Q: The target is a CRM domain-containing protein from Scardovia: MTDFAQAPREDPTAGNPALPQDGFPQGDTASSPAPHLEPGRVRKPLTKSQIKSLRTLAQPLKPLVIIGKNNVTDAVANQVDQTLEGRELVKVQVLGESDVSSAEAAAALADRLHAAVISVMGKRAVLYRRSRRNDIDHIRLGV

The starting antibody Fv, numbered sequentially along its heavy (HC) and light (LC) chains, is: VH: EVQLQESGPSLVKPSQTLSLTCSVTGDSVTNGLWSWIRKFPGNKLEYMGYINFDGSTYYHPSLKSRISITRDTSKNQHYLQLSSVTTEDTATYYCANTLDGYWGEGTLVTVSA VL: DIVLTQSPATLSVTPGDSVSLSCRASQSVSDYLHWYQQKSHESPRLLIKYASELESGIPSRFSGSGSGTDFTLSINSVETEDFGMYFCQQLQSNPYTFGGGTKLEIK

In silico complex, binder last:
Amino acid sequence: MTDFAQAPREDPTAGNPALPQDGFPQGDTASSPAPHLEPGRVRKPLTKSQIKSLRTLAQPLKPLVIIGKNNVTDAVANQVDQTLEGRELVKVQVLGESDVSSAEAAAALADRLHAAVISVMGKRAVLYRRSRRNDIDHIRLGV
Amino acid sequence: EVQLQESGPSLVKPSQTLSLTCSVTGDSVTNGLWSWIRKFPGNKLEYMGYINFDGSTYYHPSLKSRISITRDTSKNQHYLQLSSVTTEDTATYYCANTLDGYWGEGTLVTVSA
Amino acid sequence: DIVLTQSPATLSVTPGDSVSLSCRASQSVSDYLHWYQQKSHESPRLLIKYASELESGIPSRFSGSGSGTDFTLSINSVETEDFGMYFCQQLQSNPYTFGGGTKLEIK
């Protein structure tokens, strides 16, 4: 029996439904291109107060990303990623022909993009991720 | 505020191609889902098709052989082309984002010899 | 195609009356149904999304209910600006379709 020391640690976000543990998917250090964790990205779970504040900010948002019959595609994920880096909040919507619910789409996007699901309501969901950009007005999360 | 405005000819001859432009301000055509709808005499509405944020399109099956919806993201516009028109294509044409409830003012297109 | 049948075709009322407009789908559209108002020479105005969500800026006298195949738009105490055409639209499956409309007119 070969030693399965190769069994890499499961993505730490699998057991934490509130938030991904870190930003970019998994990152080993510079000794390899790190698929698990981007260097310097550390995330703490959002508090209930922070989630409530983000929900208030998200109420007037329009769904920018529309998920159709092809479900969560690379195009969907890329647009969500770009919007999170520019605005830190994004509303997505699923169409009736999609095979995924808004909750399922949001969970998949949050896991892939290391974002937080802020709300799921009807056919829409809201994702949050703090941007690494220094040229935008970051959303202020109080306590 | 999001605003949509249709432009194009008000009179088109049978067998020609109807070409309309939707100019969008206050939002990007790369956000959301952008539609063309027409209203016939007698107040009947038909959903013609859409272009999604990623450039993918859907067309009503009855129009599929004659319709094209495209966009120019640098001009923030999307377009309707409907070929081989007949007098039955006479309608008021709207561009819209119906998921968010934004409609243009509409433009009447008459197909007449 | 999913057919939406609106009834009545015309409804004549006096301001202050409360009314209900019906939209019935030929097959389930779940809650993927919008309600629009359209006055003469104007664009459609979204009133209700997804059967029951009141659109921002729409007076609270408007409400929507139903799911599946049977939907209702209610107007509590009709005002003079409410007269016009009302349409339902399903967004459950392509092609998306509209109802034939209900004309709300002054008695």
């Amino acid at each position: 029996m070969t030693d399965f020391a190769q069994a890499p640690r499961e993505d730490p976000t699998a057991g934490n439904p509130a938030l991904p543990q870190d930003g970019f998917p998994q990152g080993d250090t510079a000794s390899s291109p790190a698929p698990h964790l981007e260097p310097g990205r550390v995330r703490k779970p959002l508090t209930k107060s922070q989630i409530k504040s983000l929900r208030t900010l998200a109420q007037p948002l329009k769904p920018l990303v529309i998920i159709g019959k092809n479900n969560v595609t690379d195009a969907v994920a890329n647009q969500v990623d770009q919007t999170l880096e520019g605005r830190e909040l994004v509303k997505v919507q699923v169409l009736g022909e999609s095979d995924v619910s808004s909750a399922e789409a949001a969970a998949a996007l949050a896991d892939r993009l290391h974002a937080a699901v802020i709300s799921v309501m009807g056919k829409r969901a809201v994702l949050y991720r703090r941007s690494r950009r220094n040229d935008i007005d970051h959303i202020r999360l109080g306590v | 505020e999001v605003q949509l405005q249709e432009s194009g000819p008000s009179l088109v001859k049978p067998s020609q191609t109807l070409s309309l432009t939707c100019s969008v301000t206050g939002d990007s055509v790369t956000n959301g889902l952008w539609s063309w709808i027409r209203k016939f005499p007698g107040n009947k509405l038909e959903y013609m098709g859409y272009i999604n944020f990623d450039g993918s399109t859907y067309y009503h099956p009855s129009l599929k052989s004659r319709i094209s919806i495209t966009r120019d993201t640098s001009k923030n516009q999307h377009y309707l082309q409907l070929s081989s028109v007949t007098t039955e294509d006479t309608a008021t044409y709207y561009c819209a984002n119906t998921l968010d409830g934004y409609w243009g003012e509409g433009t009447l297109v008459t197909v007449s010899a | 195609d999913i057919v939406l049948t609106q009834s009545p075709a015309t409804l004549s009322v006096t301001p202050g009356d409360s009314v209900s407009l019906s939209c019935r789908a030929s097959q389930s559209v779940s809650d993927y149904l919008h309600w629009y108002q359209q006055k003469s020479h104007e664009s459609p105005r979204l009133l209700i999304k997804y059967a029951s969500e009141l659109e921002s800026g729409i007076p609270s006298r408007f409400s929507g209910s139903g799911s599946g195949t049977d939907f209702t738009l209610s107007i509590n105490s009709v005002e003079t600006e409410d007269f016009g055409m009302y349409f339902c639209q399903q967004l459950q499956s392509n092609p998306y379709t509209f109802g034939g409309g209900t004309k709300l007119e002054i008695k």

A: All structures and binding effects here are computed predictions, not measurements.

Q: What do HC Asp27Gln, HC Asp54Glu and LC Tyr32Arg together do to binding?

A: Predicted binding becomes far weaker, and the complex cannot be modelled reliably. HC Asp27 forms a salt bridge with target Lys62, while HC Asp54 only grazes target Ala75. LC Tyr32 hydrogen-bonds to the target's Val94 backbone and rests against its Leu95, Gly96 and Lys123. Arginine might repel that lysine, but no mutation can be singled out.

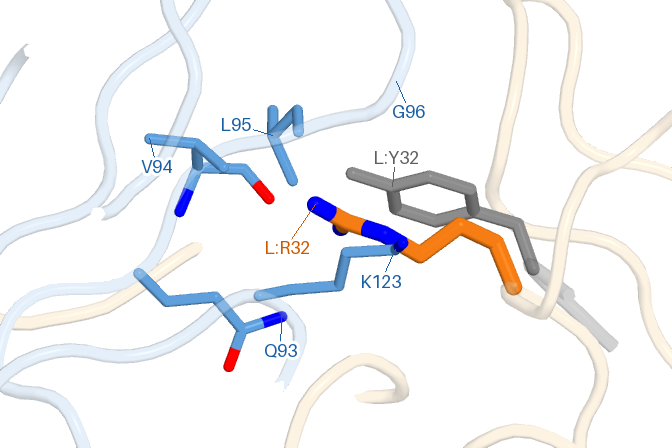
LC Tyr32Arg is overlaid on the earlier pose, old side chain gray and new orange, with target Gln93, Val94, Leu95, Gly96 and Lys123 in blue. Only one of the repeated predictions is pictured each time, with dashes for its possible hydrogen bonds; a bond that most other predictions lack is treated as absent in the text.

Q: What affinity change is expected for HC Asn31Ile, HC Asp100Gln and LC Glu53Trp?

A: A large decrease, with no dependable pose. HC Asn31 and Asp100 lie against target Leu64 and Lys62 respectively, and LC Glu53 pairs with target Arg124. Removing two acids facing basic residues plausibly hurts.

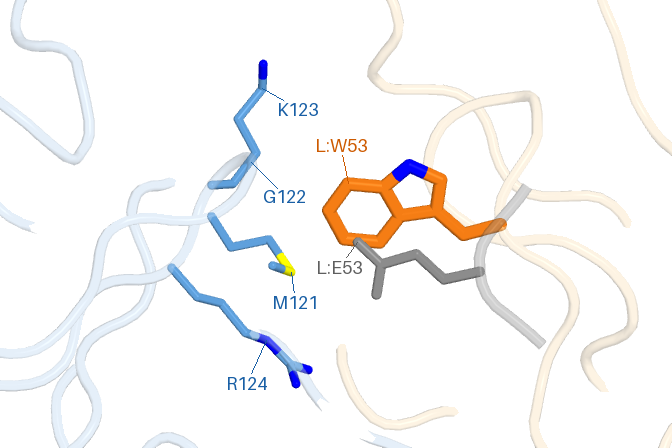
LC Glu53Trp is shown with target Met121, Gly122, Lys123 and Arg124.

Q: Is the LC Ser30Gly variant going to bind worse?

A: No, about equally in the prediction. Serine only brushes target Lys123 and glycine makes no lasting contact, so little seems at stake. The starting design remains the incumbent, the best so far.

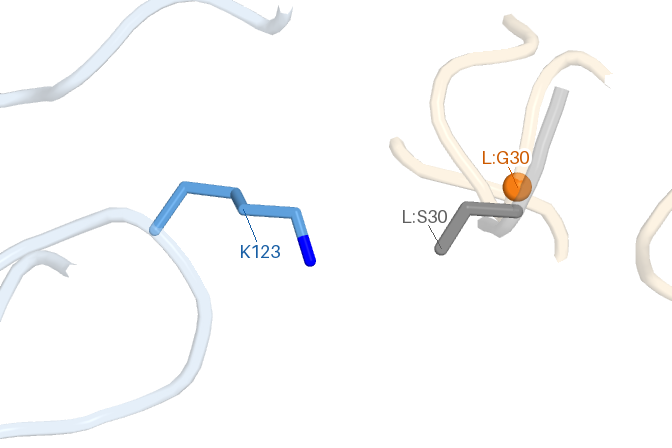
LC Ser30Gly is shown with target Lys123.

Q: What consequence does LC Gln92Lys have?

A: Predicted binding becomes stronger, making this the incumbent. Glutamine's hydrogen bond to the target's Gly96 backbone gives way to one between the backbones of the lysine and target Glu97. Positive charge may suit that acidic neighbour, although no salt bridge appears.

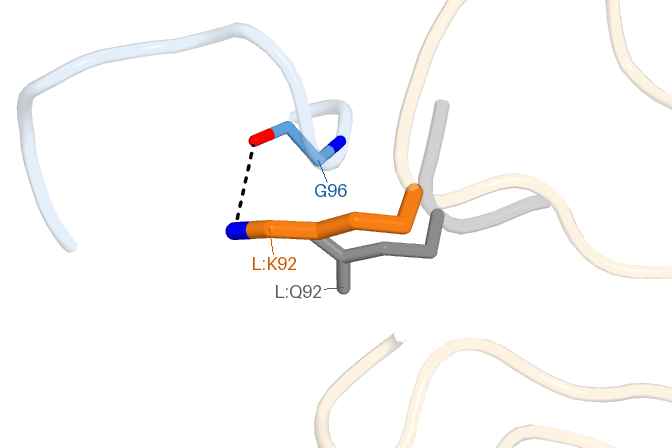
LC Gln92Lys appears beside target Gly96.

Q: How is affinity expected to change with HC Asn52Met?

A: It decreases. Asparagine hydrogen-bonds to the backbone of target Ile66, whereas methionine merely leans on that residue, and HC Tyr50 loses its bond to target Glu97. New contacts from HC Leu99 and Asp100 to target Arg124 apparently do not compensate.

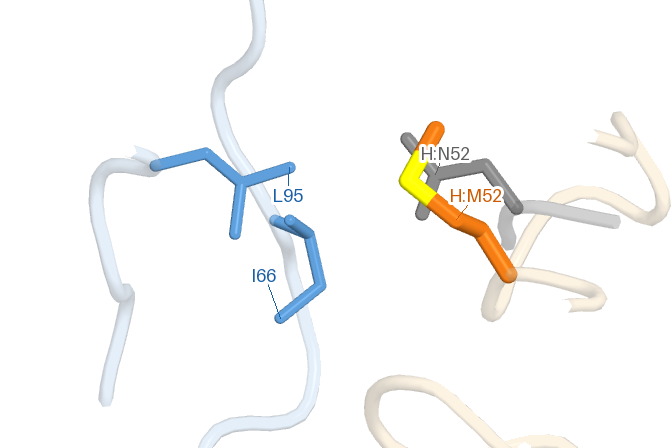
HC Asn52Met is shown with target Ile66 and Leu95.

Q: Does a variant with HC Tyr50Glu and LC Tyr50Leu bind worse?

A: Yes, far worse by prediction, and its placement is uncertain. The HC tyrosine hydrogen-bonds to target Glu97, which glutamate would probably repel. The LC tyrosine touches target Lys123 and hydrogen-bonds to target Gln93, a bond leucine's side chain cannot make.

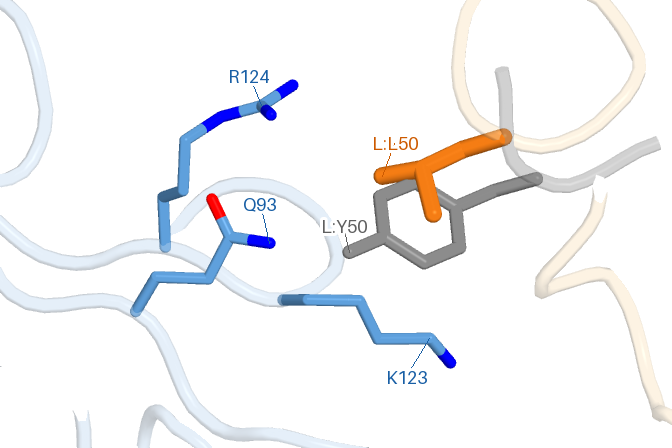
LC Tyr50Leu appears with target Gln93, Lys123 and Arg124.

Q: What does HC Leu99Ser do to binding?

A: Modelled binding weakens. This leucine in the third HC binding loop nestles against target Ile66 and Leu95. Serine only skims target Pro63, Ile66 and Gln93, probably leaving the hydrophobic patch poorly covered.

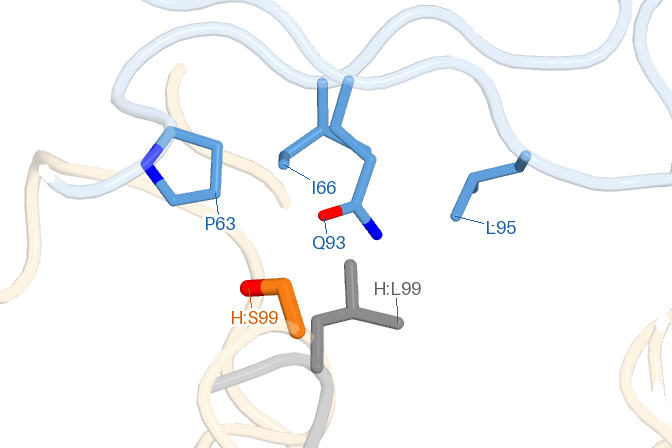
HC Leu99Ser is shown with target Pro63, Ile66, Gln93 and Leu95.

Q: What is the expected affinity change for LC Tyr96Glu?

A: A large decrease, without a trustworthy structure. The tyrosine, in the third LC loop, hydrogen-bonds to target Glu97. Glutamate likely replaces that bond with repulsion between two acids.

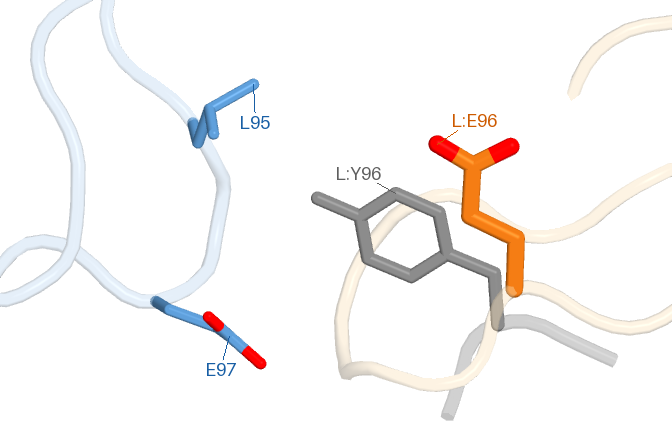
LC Tyr96Glu appears with target Leu95 and Glu97.

Q: Is binding worse with HC Leu33Phe, LC Asp31Glu and LC Lys92Arg?

A: Yes, it is predicted to be far worse, and no convincing pose emerges. HC Leu33 contacts target Ile66 and Leu95, LC Asp31 pairs with target Lys123, and LC Lys92 bonds to target Glu97 through the backbone. Each replacement is chemically similar but larger, so crowding is possible, though the culprit is unresolved.

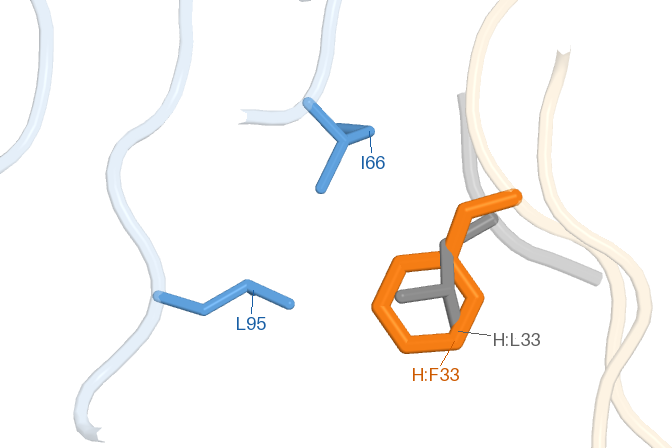
HC Leu33Phe is shown with target Ile66 and Leu95.

Q: What follows from HC Asn52Leu, HC Asp100Pro and LC Lys92Gln?

A: Computed binding becomes far weaker, with no reliable structure. Leucine cannot reproduce asparagine's hydrogen bond to target Ile66, and glutamine undoes the earlier gain. HC Asp100 only grazes target Lys62 and Pro63, but proline could distort its loop.

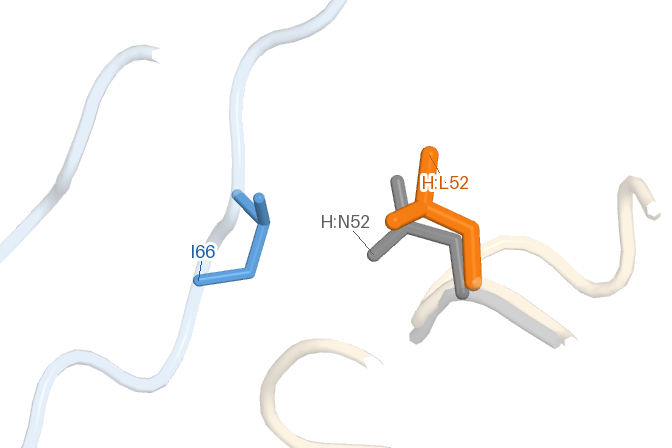
HC Asn52Leu is overlaid on the earlier pose beside target Ile66.

Q: What affinity change is expected from HC Gly32Ile with HC Asn52Ile?

A: A decrease. Glycine's backbone hydrogen bond with target Leu64 becomes a simple packing contact, and HC Ile52 makes no lasting contact where asparagine bonds to target Ile66. Hydrophobic bulk seems a poor substitute for these bonds.

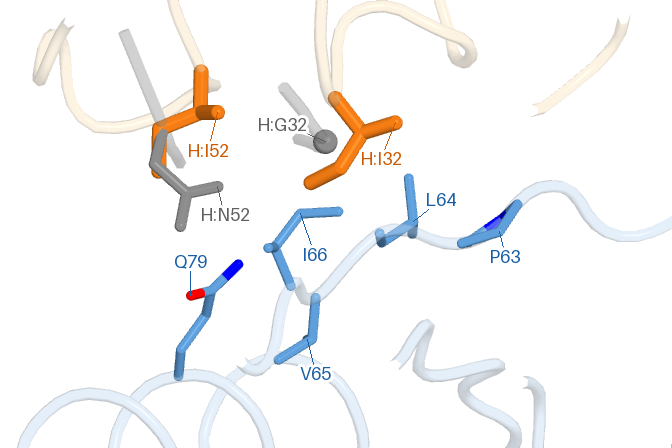
HC Gly32Ile and Asn52Ile appear with target Pro63, Leu64, Val65, Ile66 and Gln79.

Q: Is the variant with HC Asn31Arg and LC Leu91Ala going to bind worse?

A: No, better in the prediction, and it becomes the incumbent. Arginine keeps the contact with target Leu64, reaches target Lys62 and hydrogen-bonds to the target's Pro63 backbone. LC position 91 stays marginal, near target Gly96. HC Tyr102 gains a hydrogen bond to target Lys62, and HC Asp100 replaces LC Glu53 as the partner of target Arg124. Neither mutation's share is isolated.

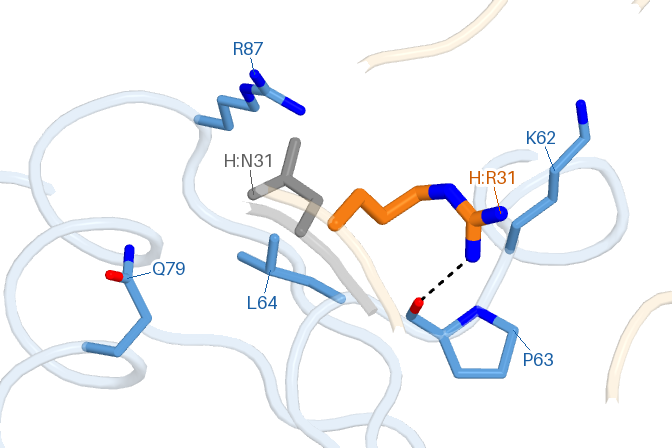
HC Asn31Arg is shown with target Lys62, Pro63, Leu64, Gln79 and Arg87.

Q: What consequence do HC Arg31Ser, HC Asp100Glu and LC Ala91Thr have?

A: Predicted binding strengthens, and all three enter the incumbent. The pose shifts. Serine retains only the target Leu64 contact, while threonine, like alanine, brushes target Gly96 and Glu97. Glutamate keeps the salt bridge to target Arg124 and also meets target Lys62, which loses its bonds to HC Asp27 and Tyr102. The longer acid may help, but the contacts do not clearly explain the gain.

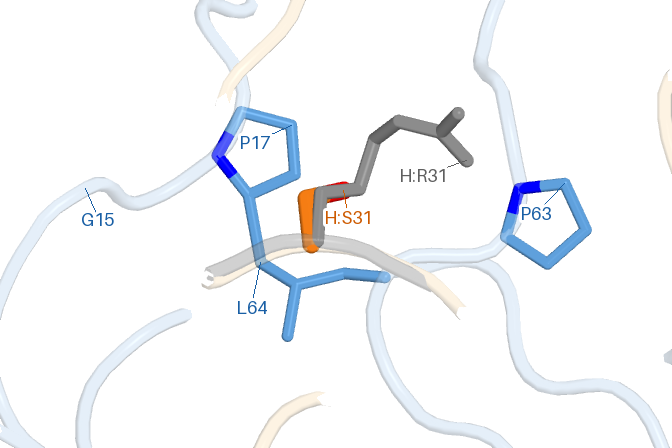
HC Arg31Ser appears with target Gly15, Pro17, Pro63 and Leu64, the old binder overlaid on the new pose.

Q: What is the expected affinity change for HC Gly26Gln?

A: None to speak of, so the incumbent stays. Neither residue holds a target contact, although the pose shifts and HC Asp27 regains its salt bridge with target Lys62.

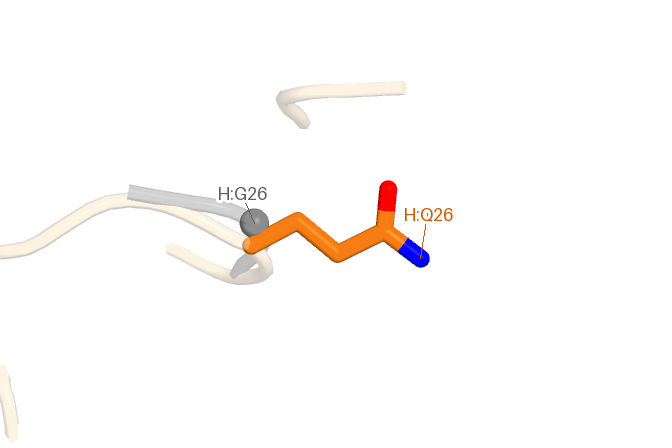
HC Gly26Gln is shown with no target residue near enough to draw.

Q: Do HC Gly55Asn, LC Tyr32Ser and LC Tyr50Lys make binding worse?

A: Yes, far worse as computed, with no credible pose. HC Gly55 scarcely meets target Glu10, but LC Tyr32 covers target Leu95, Gly96 and Lys123, and LC Tyr50 bonds to target Gln93. Losing both rings while adding positive charge near target Lys123 is a plausible cause.

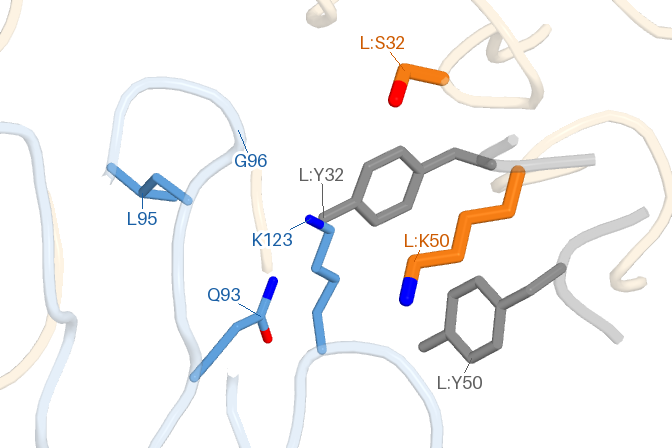
LC Tyr32Ser and Tyr50Lys appear with target Gln93, Leu95, Gly96 and Lys123.

Q: Which design is best overall?

A: The one carrying HC Asn31Ser, HC Asp100Glu, LC Leu91Thr and LC Gln92Lys, predicted to bind far better than the start, with a confidently modelled interface: VH: EVQLQESGPSLVKPSQTLSLTCSVTGDSVTSGLWSWIRKFPGNKLEYMGYINFDGSTYYHPSLKSRISITRDTSKNQHYLQLSSVTTEDTATYYCANTLEGYWGEGTLVTVSA VL: DIVLTQSPATLSVTPGDSVSLSCRASQSVSDYLHWYQQKSHESPRLLIKYASELESGIPSRFSGSGSGTDFTLSINSVETEDFGMYFCQQTKSNPYTFGGGTKLEIK

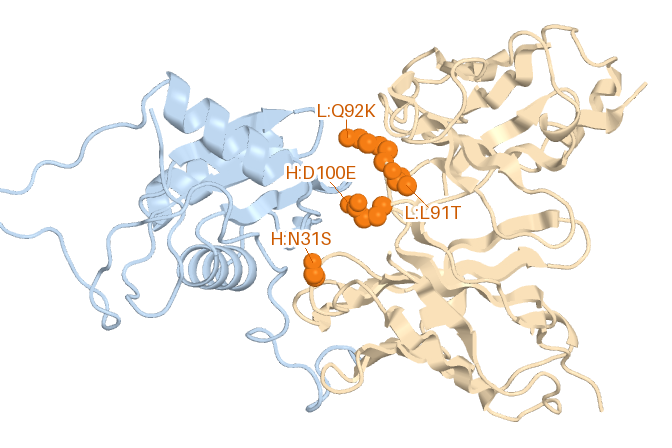
The final complex shows the target in pale blue and the binder in pale orange, with side chains that differ from the start as orange spheres.

Q: What does this target want from a binder?

A: The predictions favor hydrophobic cover for target Ile66 and Leu95, supplied by HC Leu33 and Leu99 and flanked by the rings of HC Phe53 and LC Tyr32. They also favor hydrogen bonds to the target backbone from HC Gly32 and Asn52.

Around target Glu97, they favor hydrogen-bonding partners: HC Tyr50, LC Asn94, LC Tyr96 and the backbone of LC Lys92. Target Lys123 and Arg124 are met by acids, LC Asp31 and HC Glu100, with LC Tyr50 bonding to target Gln93 nearby.

Single mutations argue against an acid at LC 96, a small polar residue at HC 99 and a hydrophobic one at HC 52. Combined mutations suggest, less firmly, avoiding the loss of the other interface tyrosines or the enlargement of several contact residues at once.